Antibody Fv variants against a bacterial CHC2-type zinc finger protein

The Fv covered a mixed surface on its target, a bacterial CHC2-type zinc finger domain-containing protein: short strands, cysteine- and histidine-bearing loops, and neighboring helices. Every structure and outcome here was computed, and none came from a binding experiment.

Target: MSLYFPAVWLDELRERADIIQVISAYVSLKKRGSKYVGLCPFHNEKTASFTVDADKQLYYCFGCKAGGSVIQFVMDIERMDFQEATKYLAEQFNIPLPKAQTPHPDELKRKSK

Starting Fv: VH: EVQLVQSGAEVKKPGASVKVSCKASGYTFTDSYMHWVRQAPGQGLEWMGRIRIKYGYINYAQKFQGRVTMTRDTSISTAYMELSRLRSDDTAVYYCARFTLDYWGQGTLVTVSS VL: QSVLTQPPSVSEAPRQRVTISCSGSSSDNNLIGLHWYQQLPGKAPKLLIYYNDKRDAGVSDRFSGSKSGTSASLAISGLQSEDEADYYCAALDEYLNAWVFGGGTKLTVL

Predicted complex (target, then binder):
């Protein structure tokens, strides 16, 4: 049974689950100006091209173009789907889950459109 | 040099299946994803899904759930997309694209006609 | 239909500048990172811009991207005849874990 995560709640999750804090558990990051850089965990490279923007709370890799929010990072690094990654972050940052709902299929399609 | 070389054009009848291959070279095939995207004649691009090559994890676009199967064979660096129960509106060029859609194969025309 | 809306065509004279818009609805706040692709006739798409404003290696600095809210733009300066192509925006819908393409924009250089 999948949970429905309201957009407002997801915005709060992304705000509280600081991307630098999360990614630092997996990647050795060094501050370079206004960004943090390190070796990409998703492809083999010797030159650091993995970049984390703390202000925008996004990561991106110049080498393999991986990127996204902290949720996408957890999905890729821990091999989780969206539901699993979102619950994982909520637990790590002590964020209560929203009330469980079984959205009508048409309500789920609103987000894809 | 990165290359994604796809199998040749196919002509199919409605109700049949098609399996398109995409052979990768010039990079570590097991890094990240392979995506499949199609384009009907005169139309735009339509994302079909992706497979995480190393682990085999898959995300299908909802429209294709139940009809598409994405696989890979890491021993020959090849990804596959199979589409079943073909209809005439499945006529399209089918592309593979690696990672986060940064490099694309040449495309495979699949024509579905009675 | 596509979640991302692009004008079906744009045109501009050689050496001028053109912008191509890409917009999501206000309900599509789950869209992350905007990519731009060039597709020449009969060819596969080629990545130009990734994550809003990052140019792919080897892409001319005549191409630039920007995003504000749910609205994004690809700008092409110093237009050349070889820039005639279809241009697509794309973004990741994080909630559905699925990529979405815009409907495409045909650029004509007059």
């Amino acid at each position: 049974m999948s949970l429905y995560f309201p957009a407002v709640w997801l915005d709060e999750l992304r705000e509280r689950a600081d991307i630098i804090q999360v990614i630092s558990a997996y990647v050795s990051l060094k501050k370079r100006g206004s960004k943090y850089v390190g070796l990409c965990p998703f492809h083999n490279e010797k030159t650091a091209s993995f970049t984390v923007d703390a202000d925008k709370q996004l990561y991106y890799c110049f080498g393999c173009k991986a990127g996204g929010s902290v949720i996408q990072f957890v999905m890729d690094i821990e091999r989780m789907d969206f539901q699993e990654a979102t619950k994982y972050l909520a637990e790590q940052f002590n964020i209560p889950l929203p009330k469980a709902q079984t959205p009508h299929p048409d309500e789920l399609k609103r987000k894809s459109k | 040099e990165v290359q994604l070389v796809q199998s040749g054009a196919e002509v199919k009848k409605p109700g049949a299946s098609v399996k398109v291959s995409c052979k990768a070279s010039g990079y570590t095939f097991t890094d990240s994803y392979m995506h499949w995207v199609r384009q009907a004649p005169g139309q735009g691009l339509e994302w079909m899904g992706r497979i995480r090559i190393k682990y085999g994890y898959i995300n299908y676009a909802q429209k294709f759930q139940g009809r598409v199967t994405m696989t890979r064979d890491t021993s020959i660096s090849t990804a596959y997309m199979e589409l079943s129960r073909l209809r005439s509106d499945d006529t399209a060029v089918y592309y593979c694209a690696r990672f986060t859609l940064d490099y694309w194969g040449q495309g495979t025309l699949v024509t579905v006609s009675s | 239909q596509s979640v991302l809306t692009q004008p079906p065509s744009v045109s501009e004279a050689p050496r001028q500048r053109v912008t191509i818009s890409c917009s999501g609805s206000s309900s599509d706040n789950n869209l992350i990172g905007l990519h731009w692709y060039q597709q020449l006739p009969g060819k596969a798409p080629k990545l130009l811009i990734y994550y809003n404003d990052k140019r792919d290696a080897g892409v001319s600095d005549r191409f630039s991207g920007s995003k504000s809210g749910t609205s994004a733009s690809l700008a092409i300066s110093g237009l050349q005849s070889e820039d005639e192509a279809d241009y697509y925006c794309a973004a990741l819908d994080e909630y559905l874990n699925a990529w979405v393409f815009g409907g495409g924009t045909k650029l004509t250089v007059l």

Numbering is sequential along each chain. Binder residues are marked VH or VL, and unmarked residues belong to the target. Each mutant was built on and compared with the reference, the best design up to that point.

Mutant 1. VH D102→K replaced a CDR-H3 aspartate lying against target K65, and VL L96→I altered a CDR-L3 residue with no lasting contact. The predicted effect was negative. The complex could not be modelled reliably. A lysine beside K65 may have been repelled, although the two changes were not separated.

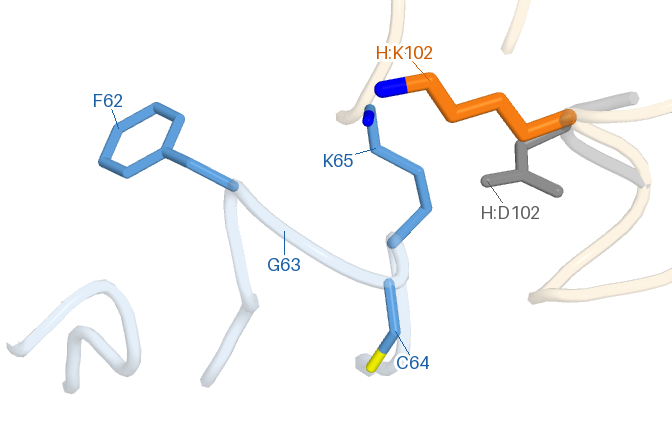
VH D102→K overlaid on the reference pose near target C64 and K65, with the old side chain gray, the new one orange and target residues blue. Here and below, any dashes link polar atoms that lie close in one sampled model; the description keeps to bonds found in a majority of the models.

Mutant 2. VL E94→R reversed the charge of a CDR-L3 residue that formed a salt bridge with target R14 and hydrogen bonds with S69. The modelled interaction got weaker, and no dependable binding mode emerged. Arginine would face a like charge at R14, so this site probably needs an acidic hydrogen-bond acceptor.

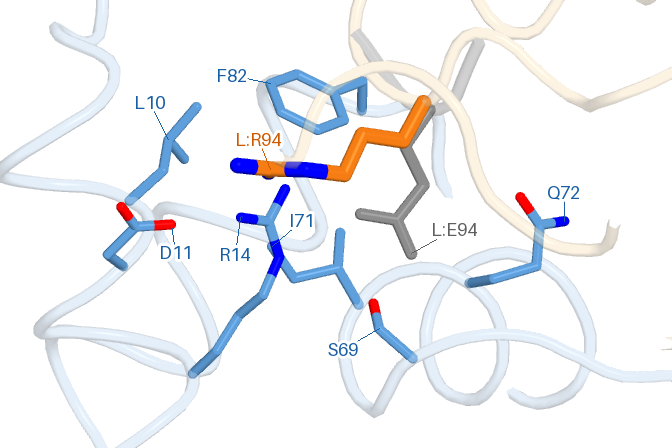
VL E94→R overlaid on the reference pose near target R14, S69 and Q72.

Mutant 3. The changes were VH D31→L, VH F99→L, VL Y51→F and VL D93→N. VH D31 had touched target H43 and hydrogen-bonded to the N44 backbone, while VH F99 rested on C64. VL Y51 had covered Y60, A66 and G67, bonding to the G67 backbone, and VL D93 had no persistent partner. The set was computed to be unfavorable. The Fv's placement became uncertain, possibly because polar groups facing the target backbone were removed.

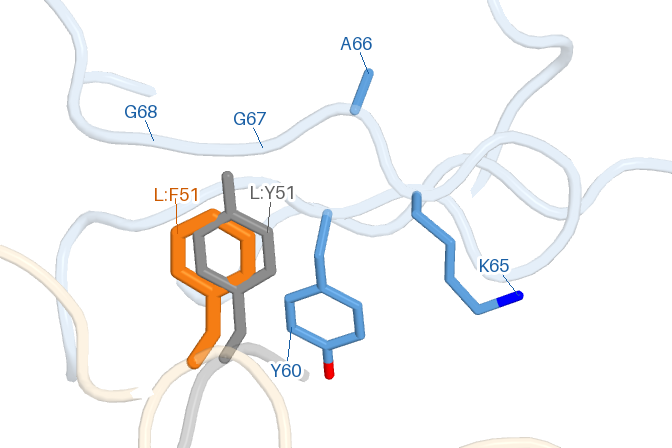
VL Y51→F near target Y60, A66 and G67.

Mutant 4. VL L92→F and VL Y95→F changed two CDR-L3 residues, the first lying against target Q72 and the second against F5, L10 and F82. The pair had a negative predicted effect. With no trustworthy model of the complex, crowding near Q72 remained only a guess.

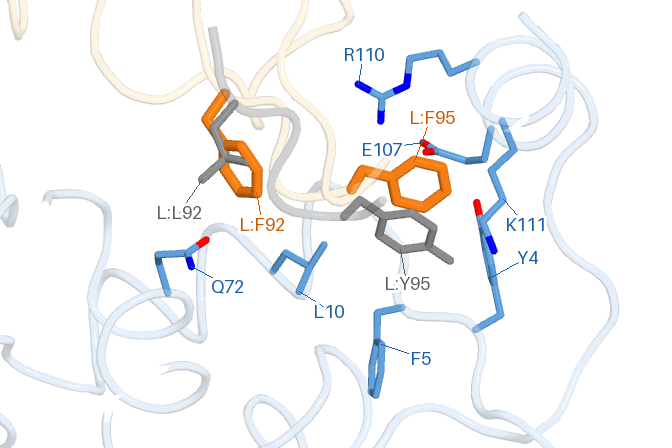
VL L92→F and VL Y95→F near target F5, L10 and Q72.

Mutant 5. VH Y55→D replaced a CDR-H2 tyrosine that leaned on target R79 and hydrogen-bonded to it. The modelled interaction got much stronger, and this mutant became the reference. The aspartate formed a salt bridge with R79. Elsewhere, VH R50 paired with D76, VH D31 settled against N44, and VH S32 gained a backbone hydrogen bond with F42. A carboxylate probably complemented R79 better than a neutral ring, especially with the positive VH R52 nearby.

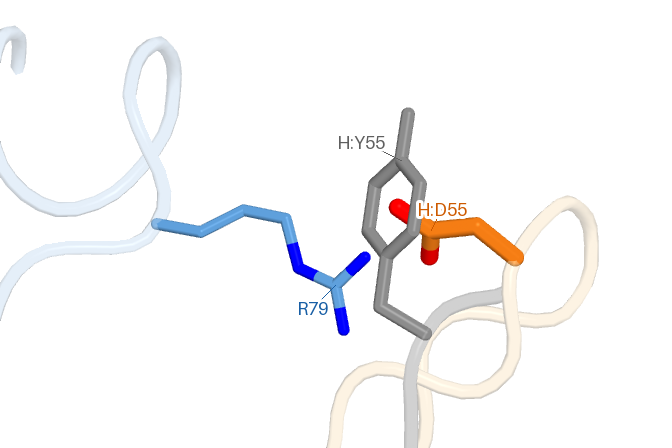
VH Y55→D beside target R79.

Mutant 6. VH R52→K was combined with VL I32→M, VL Y50→V and VL N97→I. VH R52 had bonded to the target D76 backbone, close to R79. VL I32 had touched G68, VL Y50 had rested on F62 and K65, and VL N97 had bonded to Q72 and touched M75. The predicted effect was strongly negative. No reliable arrangement was found, and with four contact sites disturbed, the cause could not be assigned.

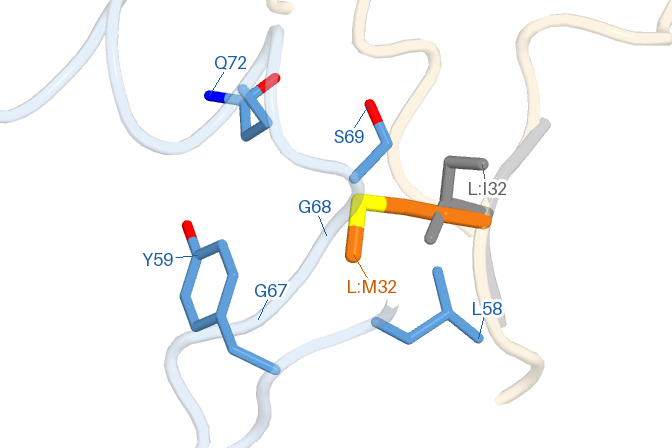
VL I32→M overlaid on the reference pose near target G67, G68 and S69.

Mutant 7. VH Y33→I and VL Y51→Q replaced two tyrosines. The first had hydrogen-bonded to target D76, and the second had covered Y60, A66 and G67 while bonding to the K65 and G67 backbone. This was computed to be highly unfavorable. The isoleucine found no lasting partner, and the glutamine kept only the K65 bond and G67 contact. VH F99 and VH T100 gained some packing, but backbone bonds to F42 and C64 disappeared. Tyrosine at VL 51 may matter because it offers both a flat ring and a hydroxyl, though neither change was isolated.

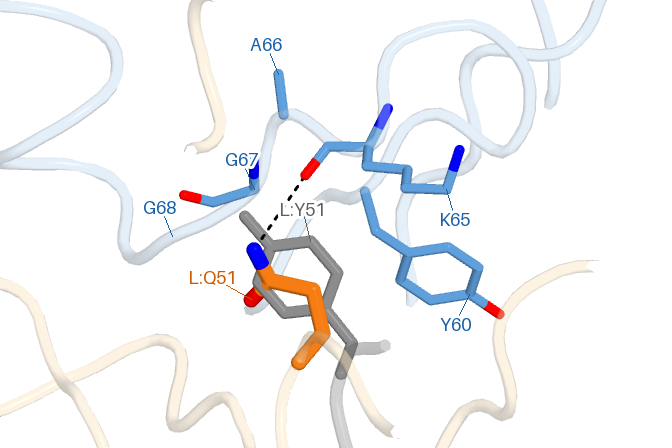
VL Y51→Q near target Y60, K65 and G67.

Mutant 8. VH Y57→F altered a CDR-H2 ring lying on target R79, and VH D102→S replaced an aspartate that was salt-bridged to K65 in this reference. The modelled interaction got far weaker, leaving the binding geometry unresolved. Losing the charge opposite K65 was a plausible cause, consistent with mutant 1, but the missing tyrosine hydroxyl could also have counted.

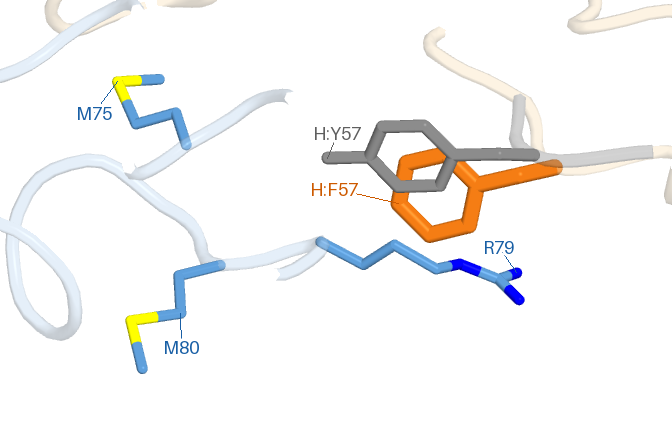
VH Y57→F overlaid on the reference pose near target M75, R79 and M80.

Mutant 9. All four changes were in VL: H35→D, Y50→W, Y95→F and N97→Y. VL H35 had no regular contact, VL Y50 lay on target F62 and K65, VL Y95 touched F82, and VL N97 met Q72 and M75. Their predicted effect was large and negative. The tryptophan additionally reached C61 and the phenylalanine stayed on F82, while the new tyrosine bonded to D76 instead of Q72. The Fv shifted, losing VH hydrogen bonds to F42, C64 and D76. The bulkier rings may have pushed it out of register.

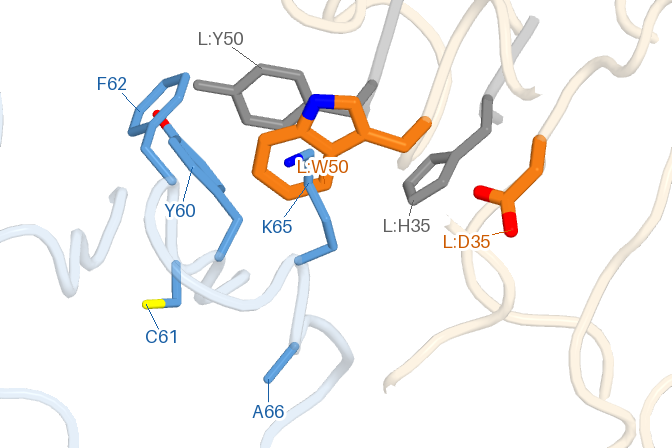
VL Y50→W and VL H35→D near target C61, F62 and K65.

Mutant 10. The changes were VH Y33→R, VH F99→M, VH T100→G and VH D102→N. VH Y33 had bonded to target D76. In CDR-H3, VH F99 had touched C64, VH T100 had bonded to the backbone from C64 to A66, and VH D102 had paired with K65. The combination was computed to be very unfavorable. It gave no credible placement, perhaps because CDR-H3 lost a ring, a hydroxyl and a charge together.

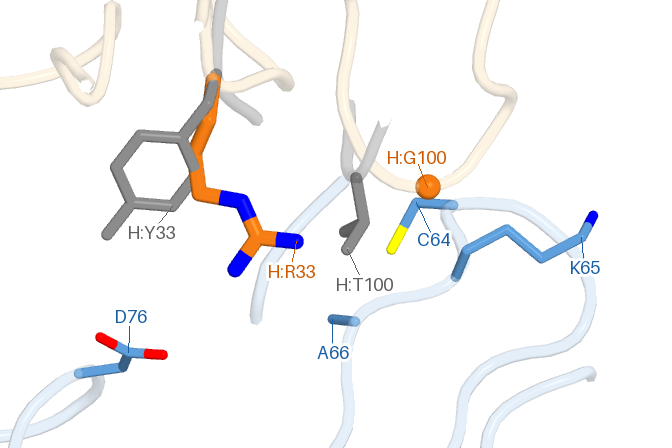
VH T100→G and VH Y33→R near target C64, K65 and D76.

Mutant 11. VL Y50→A shortened the framework residue lying against target F62 and K65. The modelled interaction got much weaker. Alanine touched only Y60, and the VH S32 backbone bond to F42 vanished. The tyrosine probably filled this space well, which also fitted the poorer predictions for mutants carrying smaller valine or larger tryptophan.

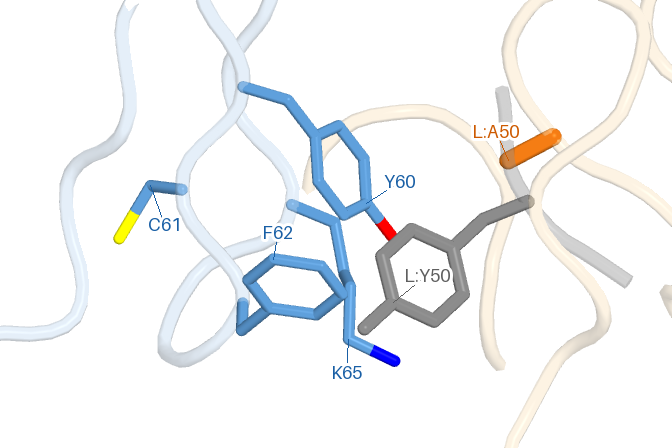
VL Y50→A near target Y60, F62 and K65.

Mutant 12. VH T100→S trimmed the residue that touched target K65 and bonded to the backbone from C64 to A66, while VL Y95→R replaced the ring against F82. The predicted effect was positive, and both changes entered the reference. Serine kept hydrogen bonds to C64 and K65 but not A66, and arginine still lay against F82. These contacts did not explain the gain.

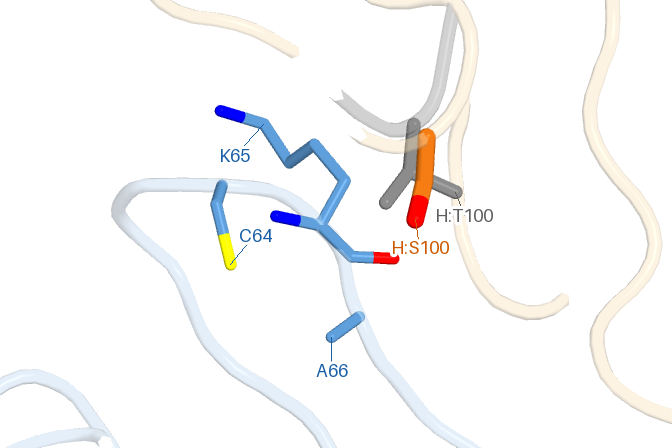
VH T100→S near target C64, K65 and A66.

Mutant 13. VH S32→K changed a CDR-H1 residue whose backbone bonded to target F42, and VL N30→Q lengthened a CDR-L1 residue bonded to R14. The pair was computed to be unfavorable. Lysine kept the backbone bond and added packing with F42 and A66, and VH R52 gained contact with R79. Glutamine, however, left R14 and only grazed D11, while VL E94 lost its Q72 contact and its bond to the S69 backbone. Disruption around R14 may have outweighed the added packing.

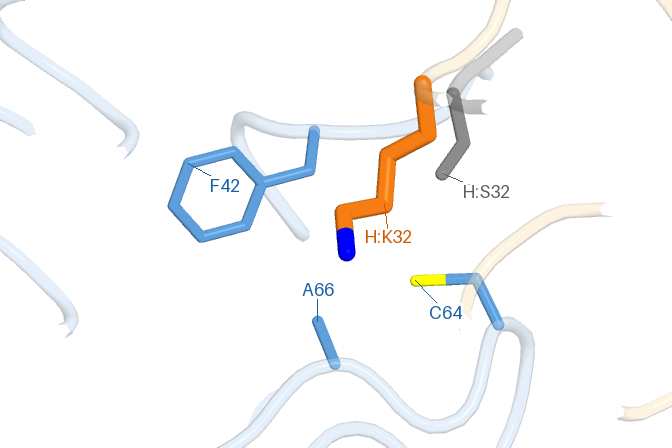
VH S32→K near target F42, C64 and A66.

Mutant 14. VH Y33→F and VH M34→S were combined with VL I32→V and the reversion VL R95→Y. VH Y33 had bonded to target D76, VH M34 had no consistent contact, VL I32 had touched G68, and VL R95 had touched F82. The modelled interaction was essentially unchanged, so the reference stayed. Neither new VH residue held a contact, valine still met G68, and tyrosine kept F82 while bonding to E107. The VH Y33 bond to D76 therefore seemed dispensable.

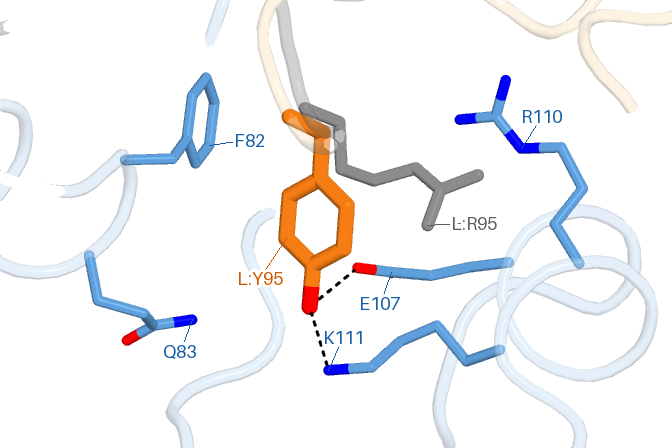
VL R95→Y near target F82 and E107.

Mutant 15. The changes were VH Y33→K, VH M34→S, VH G56→V and VL D56→E. VH Y33 had bonded to target D76, VH M34 and VH G56 had no stable contacts, and VL D56 had formed a salt bridge with K65. The modelled interaction got stronger, and all four were carried forward. Glutamate kept the K65 bridge, valine brushed R79, and the lysine and serine had no lasting partners. VH D31 gained a hydrogen bond to N44, while VH R50 lost its bridge to D76. The contacts pointed to no single cause.

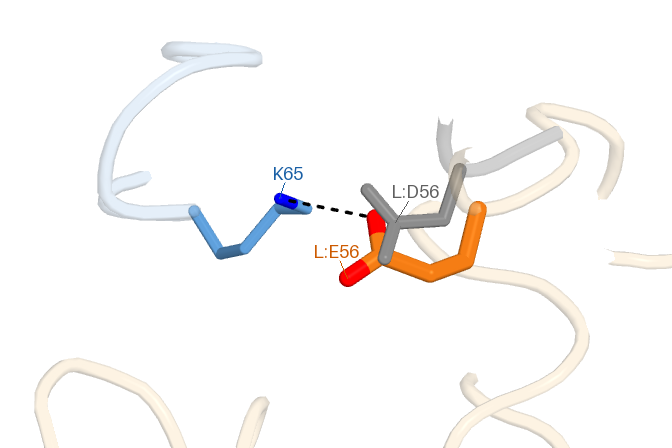
VL D56→E beside target K65.

Mutant 15 was the best design overall, with a confidently modelled interface and a predicted interaction much stronger than at the start. It carried Y33→K, M34→S, Y55→D, G56→V and T100→S in VH, and D56→E and Y95→R in VL.

Final Fv: VH: EVQLVQSGAEVKKPGASVKVSCKASGYTFTDSKSHWVRQAPGQGLEWMGRIRIKDVYINYAQKFQGRVTMTRDTSISTAYMELSRLRSDDTAVYYCARFSLDYWGQGTLVTVSS VL: QSVLTQPPSVSEAPRQRVTISCSGSSSDNNLIGLHWYQQLPGKAPKLLIYYNDKREAGVSDRFSGSKSGTSASLAISGLQSEDEADYYCAALDERLNAWVFGGGTKLTVL

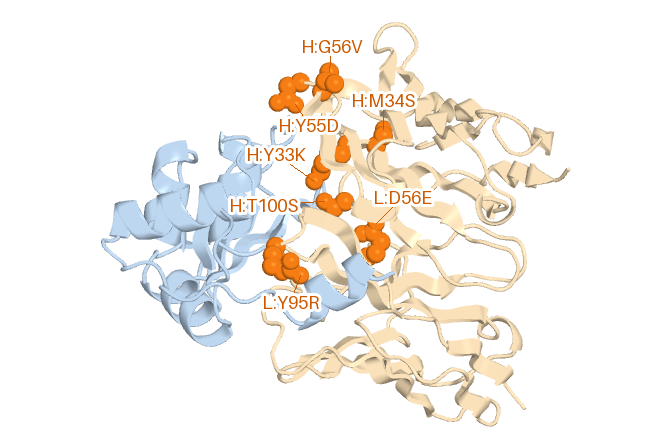
The final complex, with the target pale blue, the binder pale orange and side chains that differ from the start as orange spheres.

The predictions favored acidic side chains opposite the target's basic residues: VH D55 at R79, VL E94 at R14, and, on less direct evidence, VH D102 and VL E56 at K65. They also favored tyrosine at VL 50, against F62 and K65. Grouped changes suggested keeping VL Y51 over Y60 and G67, a small hydroxyl side chain at VH 100 beside the K65 backbone, and short polar residues at VH 31, VL 30 and VL 97, facing N44, R14 and Q72. VH 33 and VL 95 appeared more tolerant. The models argued against reversing the acidic contacts, shrinking VL Y50, and adding packing at the expense of existing hydrogen bonds.